# Reading the interface between a minibinder and a PD-(D/E)XK endonuclease

The binder covers a largely hydrophobic helix face, an exposed strand edge beside it, and neighbouring loops that carry both nonpolar and charged side chains. This surface belongs to our target, the group I intron-associated PD-(D/E)XK endonuclease from Caldifermentibacillus hisashii.

Target sequence: MANEAITKGRHAELIAITALLANGWTVMEPTAPDVYDLGITRPGSTEFRRVQVKMARLRHKDGTDWVVVNGTRNNGEYYGTDEIDYFIGVHDGVAYMFKNRGLSEYWCKPSELDERWTRLDASITNLSEAI

Starting minibinder, 85 residues: MKVIIYELPNLRIYEFENGVVVIIPAGMSLKEALEKGVFNPVYSNSGAEHPEAAKKAGKPFRVYGIDPEKAKEAMREQIEREEKQ

Modelled complex:
């Protein structure tokens, strides 16, 4: 029996960090606890974006599978749009980024992930090509 | 050096205590990944060494980057530990 209320793990954060770096983001992690997991920016930009990383879960509903990202804290409170700019949902080892809209949950069919959310493609680096 | 290993269906992640993170395909040995160069070589250090990032954030941070040499060093050390049992 699967437990659908899975809390975010460190592995999802590490996947998100590597995916963000692979897509040209500067990635920062606060040393003290904060409402966001990561801060990101583009090289040459003064803007700082706050990111919450979540492990997505698969939920079956009405004969269809859905990828679901929880938009709430452990205490059930929503992340305000003035606190978090983006979520990254990690599904099957792939990071998908989308705007925080202040919702409790974000639902997407697996077939629509690339259309509705931004896939952070993190191809594993082949160092033999870099030498 | 201490390492936390995360076993996922498609990936294996090594999080080393010195701030190195290496991600490889789940079906590949660490030795094979190193030989073929098939790994993501991430490294982090204190934000104090990256004052521009700290200014943008307005607080102290760990900063992540890509560092193949530090990743390879950590991988070699881990391979040696695994070969010793």
């Amino acid at each position: 029996m699967a437990n659908e209320a899975i809390t975010k793990g460190r592995h999802a954060e590490l996947i998100a960090i590597t995916a963000l770096l692979a897509n040209g983001w500067t990635v920062m992690e606060p040393t003290a606890p904060d409402v966001y997991d990561l801060g990101i920016t583009r090289p040459g930009s003064t803007e700082f974006r706050r990111v919450q990383v979540k492990m997505a879960r698969l939920r079956h509903k009405d004969g269809t599978d859905w990828v679901v990202v929880n938009g709430t804290r452990n205490n059930g409170e929503y992340y305000g749009t003035d606190e978090i700019d983006y979520f990254i949902g990690v599904h099957d080892g792939v990071a998908y980024m989308f705007k925080n809209r202040g919702l409790s949950e974000y639902w997407c069919k697996p077939s629509e992930l690339d259309e509705r959310w931004t896939r952070l493609d993190a191809s594993i680096t082949n160092l033999s090509e870099a030498i | 050096m201490k390492v936390i290993i995360y076993e996922l269906p498609n990936l294996r992640i090594y999080e080393f205590e010195n701030g190195v993170v290496v991600i490889i395909p789940a079906g590949m040995s660490l030795k094979e990944a190193l030989e073929k160069g098939v790994f993501n070589p991430v490294y982090s250090n204190s934000g104090a060494e990256h004052p521009e990032a700290a200014k943008k954030a307005g607080k102290p941070f760990r900063v992540y980057g890509i560092d193949p040499e530090k990743a390879k060093e950590a991988m070699r050390e881990q391979i040696e530990r695994e070969e010793k049992q």

Every structure and outcome here comes from computational prediction, and none from an assay. Each candidate is made from, and compared with, the best design so far, called the reference. Residues belong to the binder unless marked as the target's.

## Candidate 1: I13V/R62E

Problem: Is I13V/R62E predicted to retain, exceed or fall short of the starting design's binding?

Solution: It is predicted to fall far short. I13, on strand 2, rests against target H11, L14 and I15, while R62, on strand 5, pairs its backbone with target E29. Valine may underfill the helix contact, and glutamate may repel target E29, but the variant cannot be placed reliably, so neither idea can be checked. The starting design remains the reference.

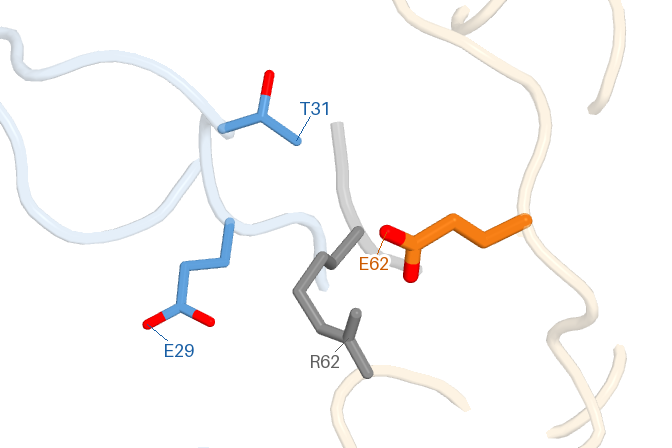
R62E near target E29 and T31, overlaid on the earlier pose, with the old side chain gray, the new one orange and target residues blue. Each close-up shows one of several predicted models, with close polar atoms joined by dashes; the text follows the consensus of the predictions, so the two can differ.

## Candidate 2: H50L

Problem: What impact does H50L have on predicted binding strength?

Solution: Predicted strength increases, and H50L is carried forward. Neither side chain at this loop position keeps a lasting contact with the target, so the effect appears indirect. Neighbouring P51 now meets target M28 and T41, and N40 hydrogen-bonds to the backbone of target A122, while P60 loses one hydrogen bond to target T31. Leucine may help the loop settle.

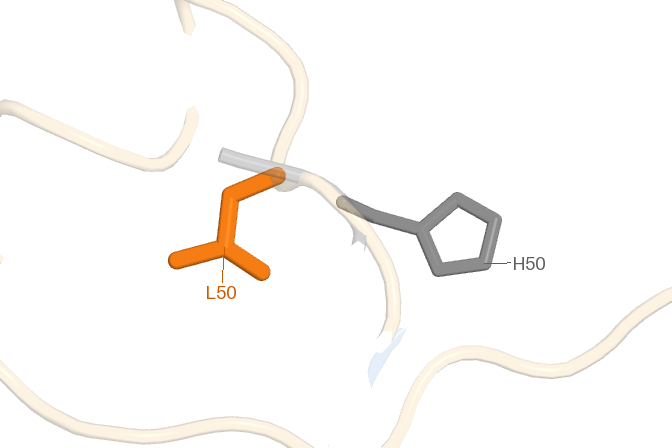
H50L, with no target residue near enough to draw.

## Candidate 3: A57L/G65A

Problem: Is the interaction likely to be reinforced by A57L/G65A?

Solution: Yes, it is predicted to be reinforced, and both changes join the reference. On helix 2, A57 only grazes target Y36, whereas leucine reaches target F48, a natural partner for a nonpolar side chain. Position 65, on strand 5, hardly meets target L21 either way. The new packing is a plausible cause, although the changes are not separated.

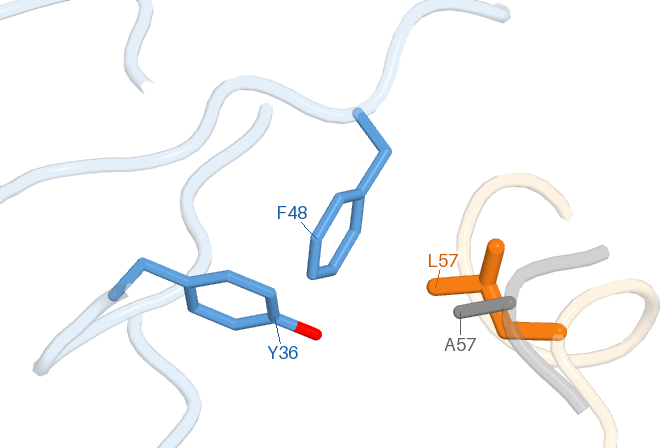
A57L beside target Y36 and F48.

## Candidate 4: P41V/P68I

Problem: Could P41V/P68I give the binder a tighter hold?

Solution: No, the modelled hold is looser, so the reference stands. P41, on strand 4, lies against target L127, a contact that valine loses. On helix 3, isoleucine keeps proline's contact with target I131. Suspicion therefore leans toward P41V, whose cost may outweigh gains at N40 and V42.

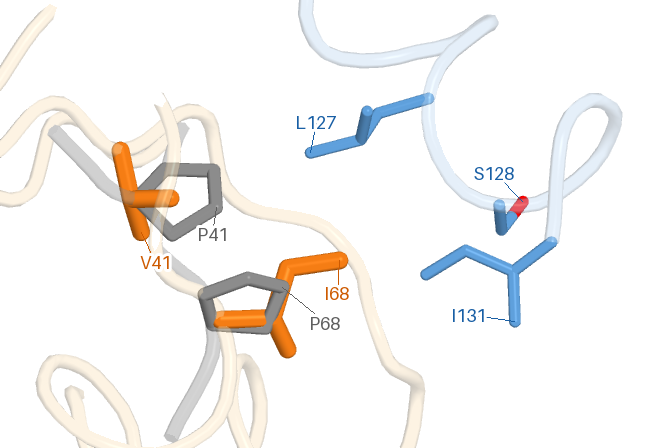
P68I and P41V with target L127, S128 and I131.

## Candidate 5: L57M/Y64R

Problem: Does L57M/Y64R match, exceed or fall short of the reference's predicted binding?

Solution: It falls short in the prediction and is dropped. Methionine still meets target F48. Y64, on strand 5, hydrogen-bonds to target R10 and E29. Arginine keeps the packing and backbone pairing and forms a salt bridge with target E29, but brings positive charge close to target R10. A neutral hydroxyl probably suits this pair of opposite charges better.

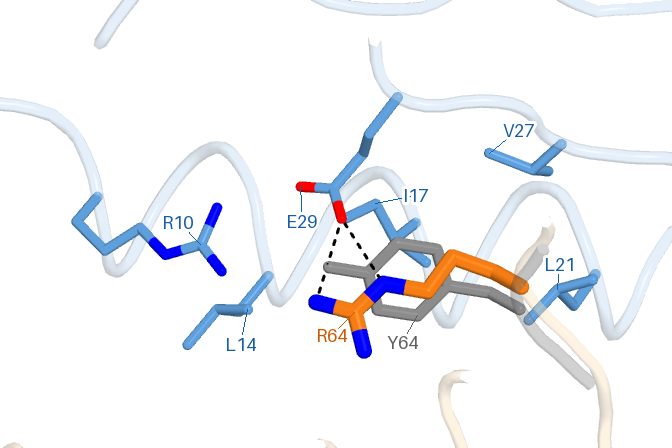
Y64R among target R10, I17, V27 and E29.

## Candidate 6: N40S/F61L

Problem: How does N40S/F61L affect computed binding strength?

Solution: Computed strength is about the same, and the reference stays. On strand 4, serine only brushes target T18, I124 and L127, where asparagine packs. On strand 5, leucine keeps phenylalanine's contacts with target M28, P30 and F48 but loses target E29 and Y36. The retained hydrophobic contacts may be the more valuable ones.

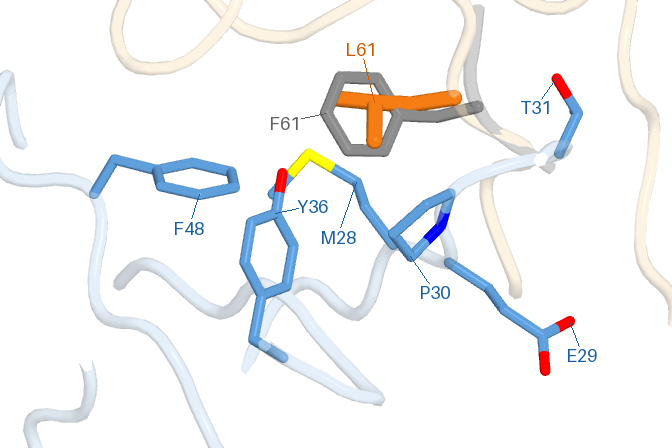
F61L with target M28, E29, P30, Y36 and F48.

## Candidate 7: F61V/I66A

Problem: Should we expect F61V/I66A to reinforce the interaction?

Solution: No, it is predicted to be severely undermined, and neither change is kept. V61 reaches only target M28 and E29, giving up target P30, Y36 and F48. Further along strand 5, I66 covers target L21 and I131, whereas alanine scarcely reaches the former. Shrinking both side chains probably leaves two hydrophobic patches underfilled.

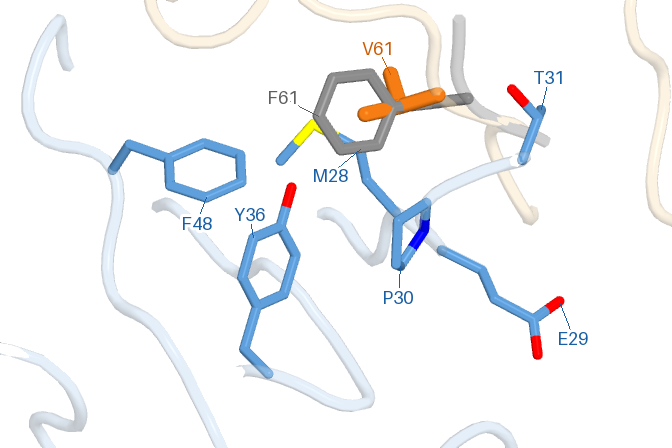
F61V with target M28, E29, P30, Y36 and F48.

## Candidate 8: P51L

Problem: Might P51L tighten the binder's grip?

Solution: No, the predicted grip is much looser, so proline stays. In its loop, P51 sits against target M28 and T41. Leucine finds no stable contact, and A53 and A54 also lose target F48. Proline's rigid ring probably both fits this spot and positions the helix that follows.

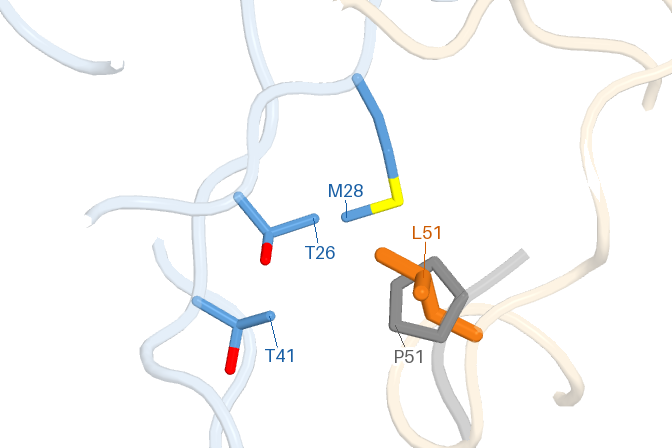
P51L near target T26, M28 and T41.

## Candidate 9: F39L/A53R

Problem: Does F39L/A53R keep, surpass or trail the reference's modelled binding?

Solution: Its modelled binding trails, and the reference holds. Loop position 39 is marginal to the interface with either residue. On helix 2, A53 nestles against target T41, T46 and F48, and arginine trades target T41 for target E47 without forming a salt bridge. R62 also ends up near the like charge of target R10. Arginine may be too bulky at 53, though F39L could contribute.

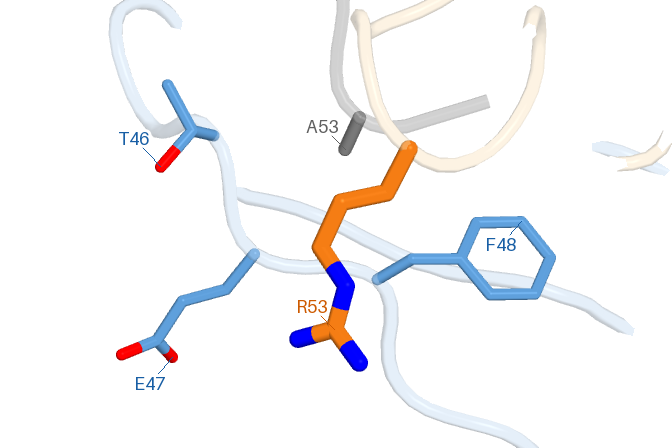
A53R beside target T46, E47 and F48, with the old binder overlaid on the new pose.

## Candidate 10: Y6D/V63M

Problem: What does Y6D/V63M do to predicted binding strength?

Solution: Predicted strength decreases sharply, and the pair is discarded. Y6, on strand 1, lies across target R10, H11 and L14. Aspartate hydrogen-bonds to target H11 and touches target I6, but leaves the other two. I13, E15 and I23 also lose helix contacts, while M63, on strand 5, gains packing against target M28. Losing the aromatic ring plausibly unseats the sheet from the target helix.

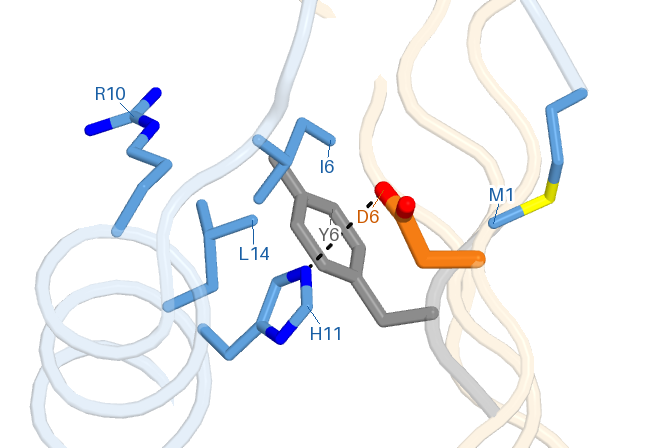
Y6D with target I6, R10, H11 and L14.

## Candidate 11: E15V/R62K

Problem: Is E15V/R62K likely to strengthen the interaction?

Solution: No, it is predicted to weaken it, leaving the reference in place. E15, on strand 2, forms a salt bridge with target R10 and leans on target L14; valine loses the bridge and most of the packing. In the reference R62 forms a salt bridge with target E29, whereas lysine keeps just the backbone bond and sits near positive target R10. Either lost charge pair could matter.

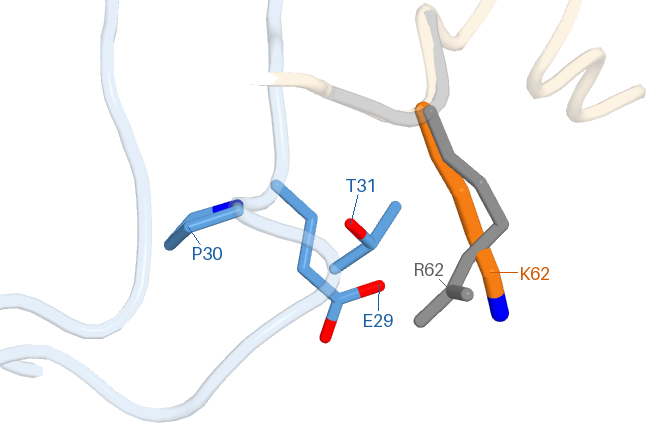
R62K beside target E29, P30 and T31.

## Candidate 12: V21K/I66L

Problem: Could the binder hold on more tightly with V21K/I66L?

Solution: No, the computed hold is far looser, and neither change survives. Lysine, on strand 3, still touches target L14 as valine does, but puts a charge in nonpolar surroundings. L66 keeps target L21 and loses target I131. Since Y6, I13 and E15 also lose helix contacts, lysine may be disturbing the sheet's fit, though its effect is not isolated.

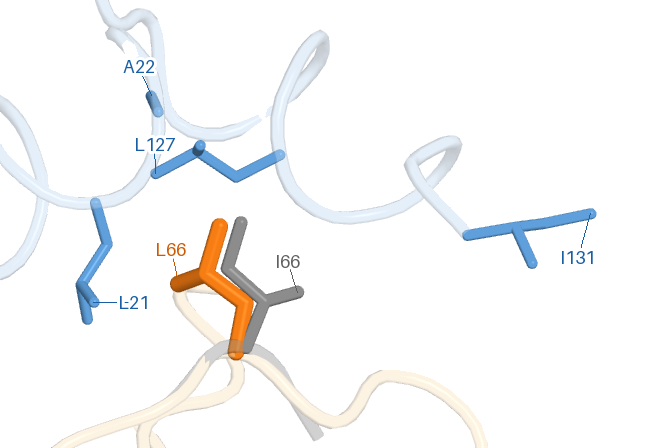
I66L among target L21, A22, L127 and I131.

## Candidate 13: F61Y

Problem: Is F61Y expected to retain, exceed or fall short of the reference's binding?

Solution: It is expected to retain it, and the reference is unchanged. Tyrosine preserves all of phenylalanine's packing and adds a hydrogen bond to target Y36. That bond brings no clear benefit, perhaps because the hydroxyl must give up water to form it.

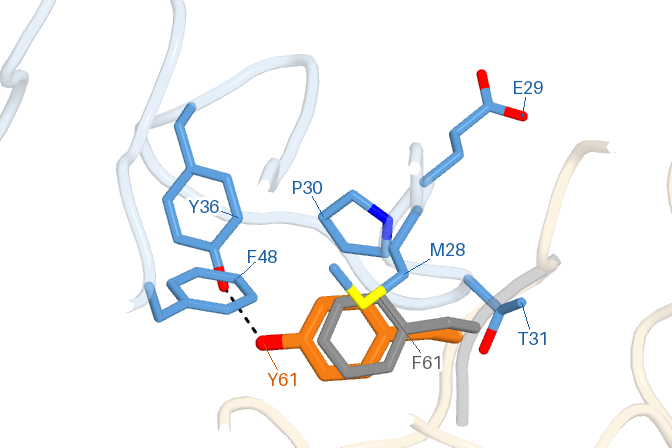
F61Y with target M28, E29, P30, Y36 and F48.

## Candidate 14: L11A/P25E

Problem: How does modelled binding strength respond to L11A/P25E?

Solution: Modelled strength drops greatly, so both changes are set aside. L11, on strand 2, contacts target I15, and P25, on strand 3, contacts target I124. The variant has no dependable placement on the target. Shortening one nonpolar side chain and charging another could each hurt, but no new contacts are available to confirm this.

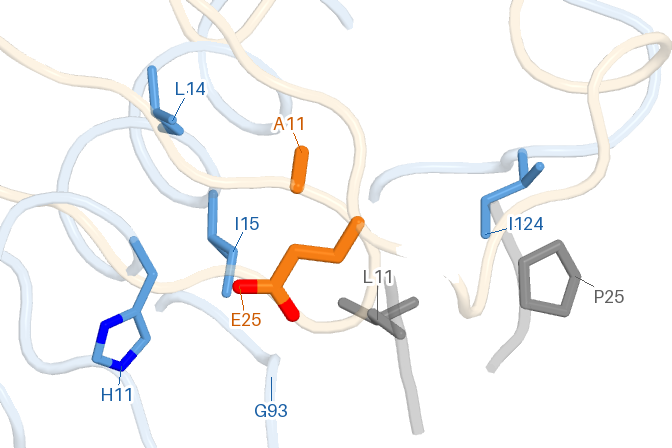
L11A and P25E overlaid on the earlier pose, near target H11, L14, I15, G93 and I124.

## Candidate 15: P68V

Problem: Is P68V likely to reinforce the interaction?

Solution: No, the predicted interaction is left much as it is, and proline remains. Valine loses the helix 3 contact with target I131, while N40 gains a hydrogen bond to the backbone of target A122. Position 68 seems tolerant, which supports, without proving, our suspicion of P41V in candidate 4.

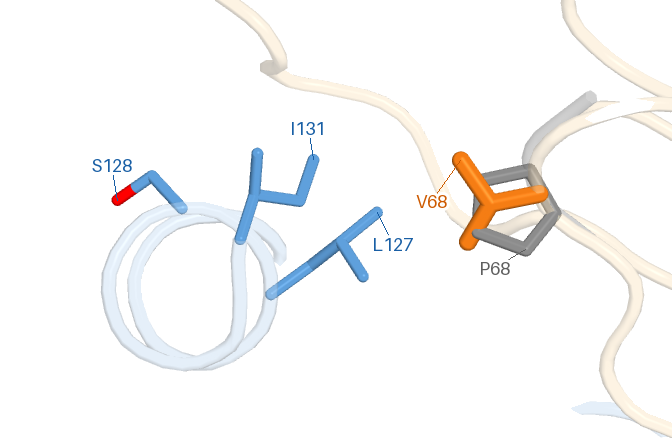
P68V near target L127, S128 and I131.

## Candidate 16: A54L/R62Y

Problem: Could A54L/R62Y secure a firmer hold?

Solution: No, the predicted hold is looser, and the pair is not adopted. On helix 2, L54 adds target M28 to alanine's contact with target F48, but P51 loses the former and A53 the latter. Y62 keeps the backbone pairing and meets target T31, at the cost of the salt bridge to target E29. Crowding, the lost charge pair or both may be responsible.

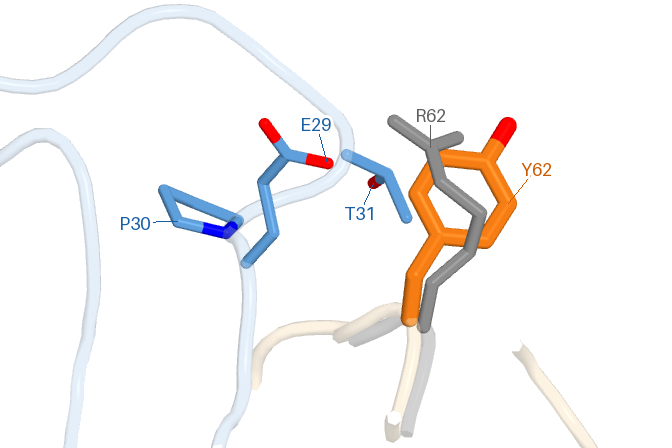
R62Y beside target E29, P30 and T31.

## What this target wants from a binder

The best design is candidate 3, carrying H50L/A57L/G65A, and it is predicted to bind far better than the start.

Final sequence: MKVIIYELPNLRIYEFENGVVVIIPAGMSLKEALEKGVFNPVYSNSGAELPEAAKKLGKPFRVYAIDPEKAKEAMREQIEREEKQ

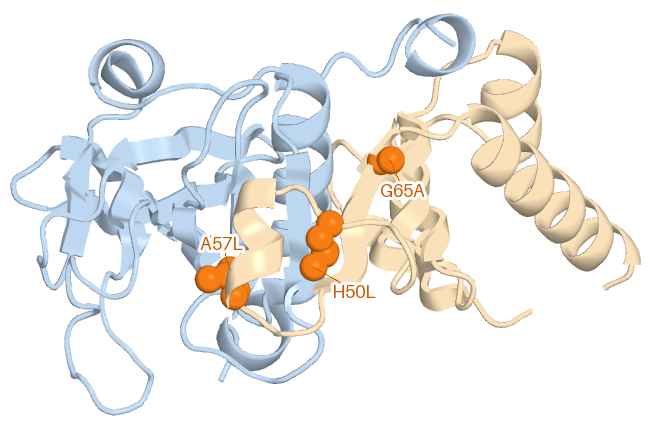
The whole final complex, with the target pale blue, the binder pale orange and side chains that differ from the start as orange spheres.

The predictions favor a mostly nonpolar sheet face over the target helix: aromatic Y6 with aliphatic L11, I13 and V21, and acidic E15 meeting target R10. Nearby, P25, P41 and I66 cover target I124, L127 and L21, respectively.

Along the target's strand edge, they favor backbone pairing through P60, R62 and Y64, with arginine at 62 for target E29 and tyrosine at 64 between target R10 and E29. Position 61 appears to need enough reach for target P30 and F48, which phenylalanine, tyrosine and leucine all supply. Around target M28 and F48, the preferred arrangement is proline at 51 preceded by leucine, small residues at 53 and 54, and leucine at 57.

The predictions disfavor replacing P51 with leucine, trimming the central hydrophobic side chains too far, charging the nonpolar face, and bringing positive charge near target R10. Apart from the first, these cautions rest on paired changes, so the share of each position remains an inference.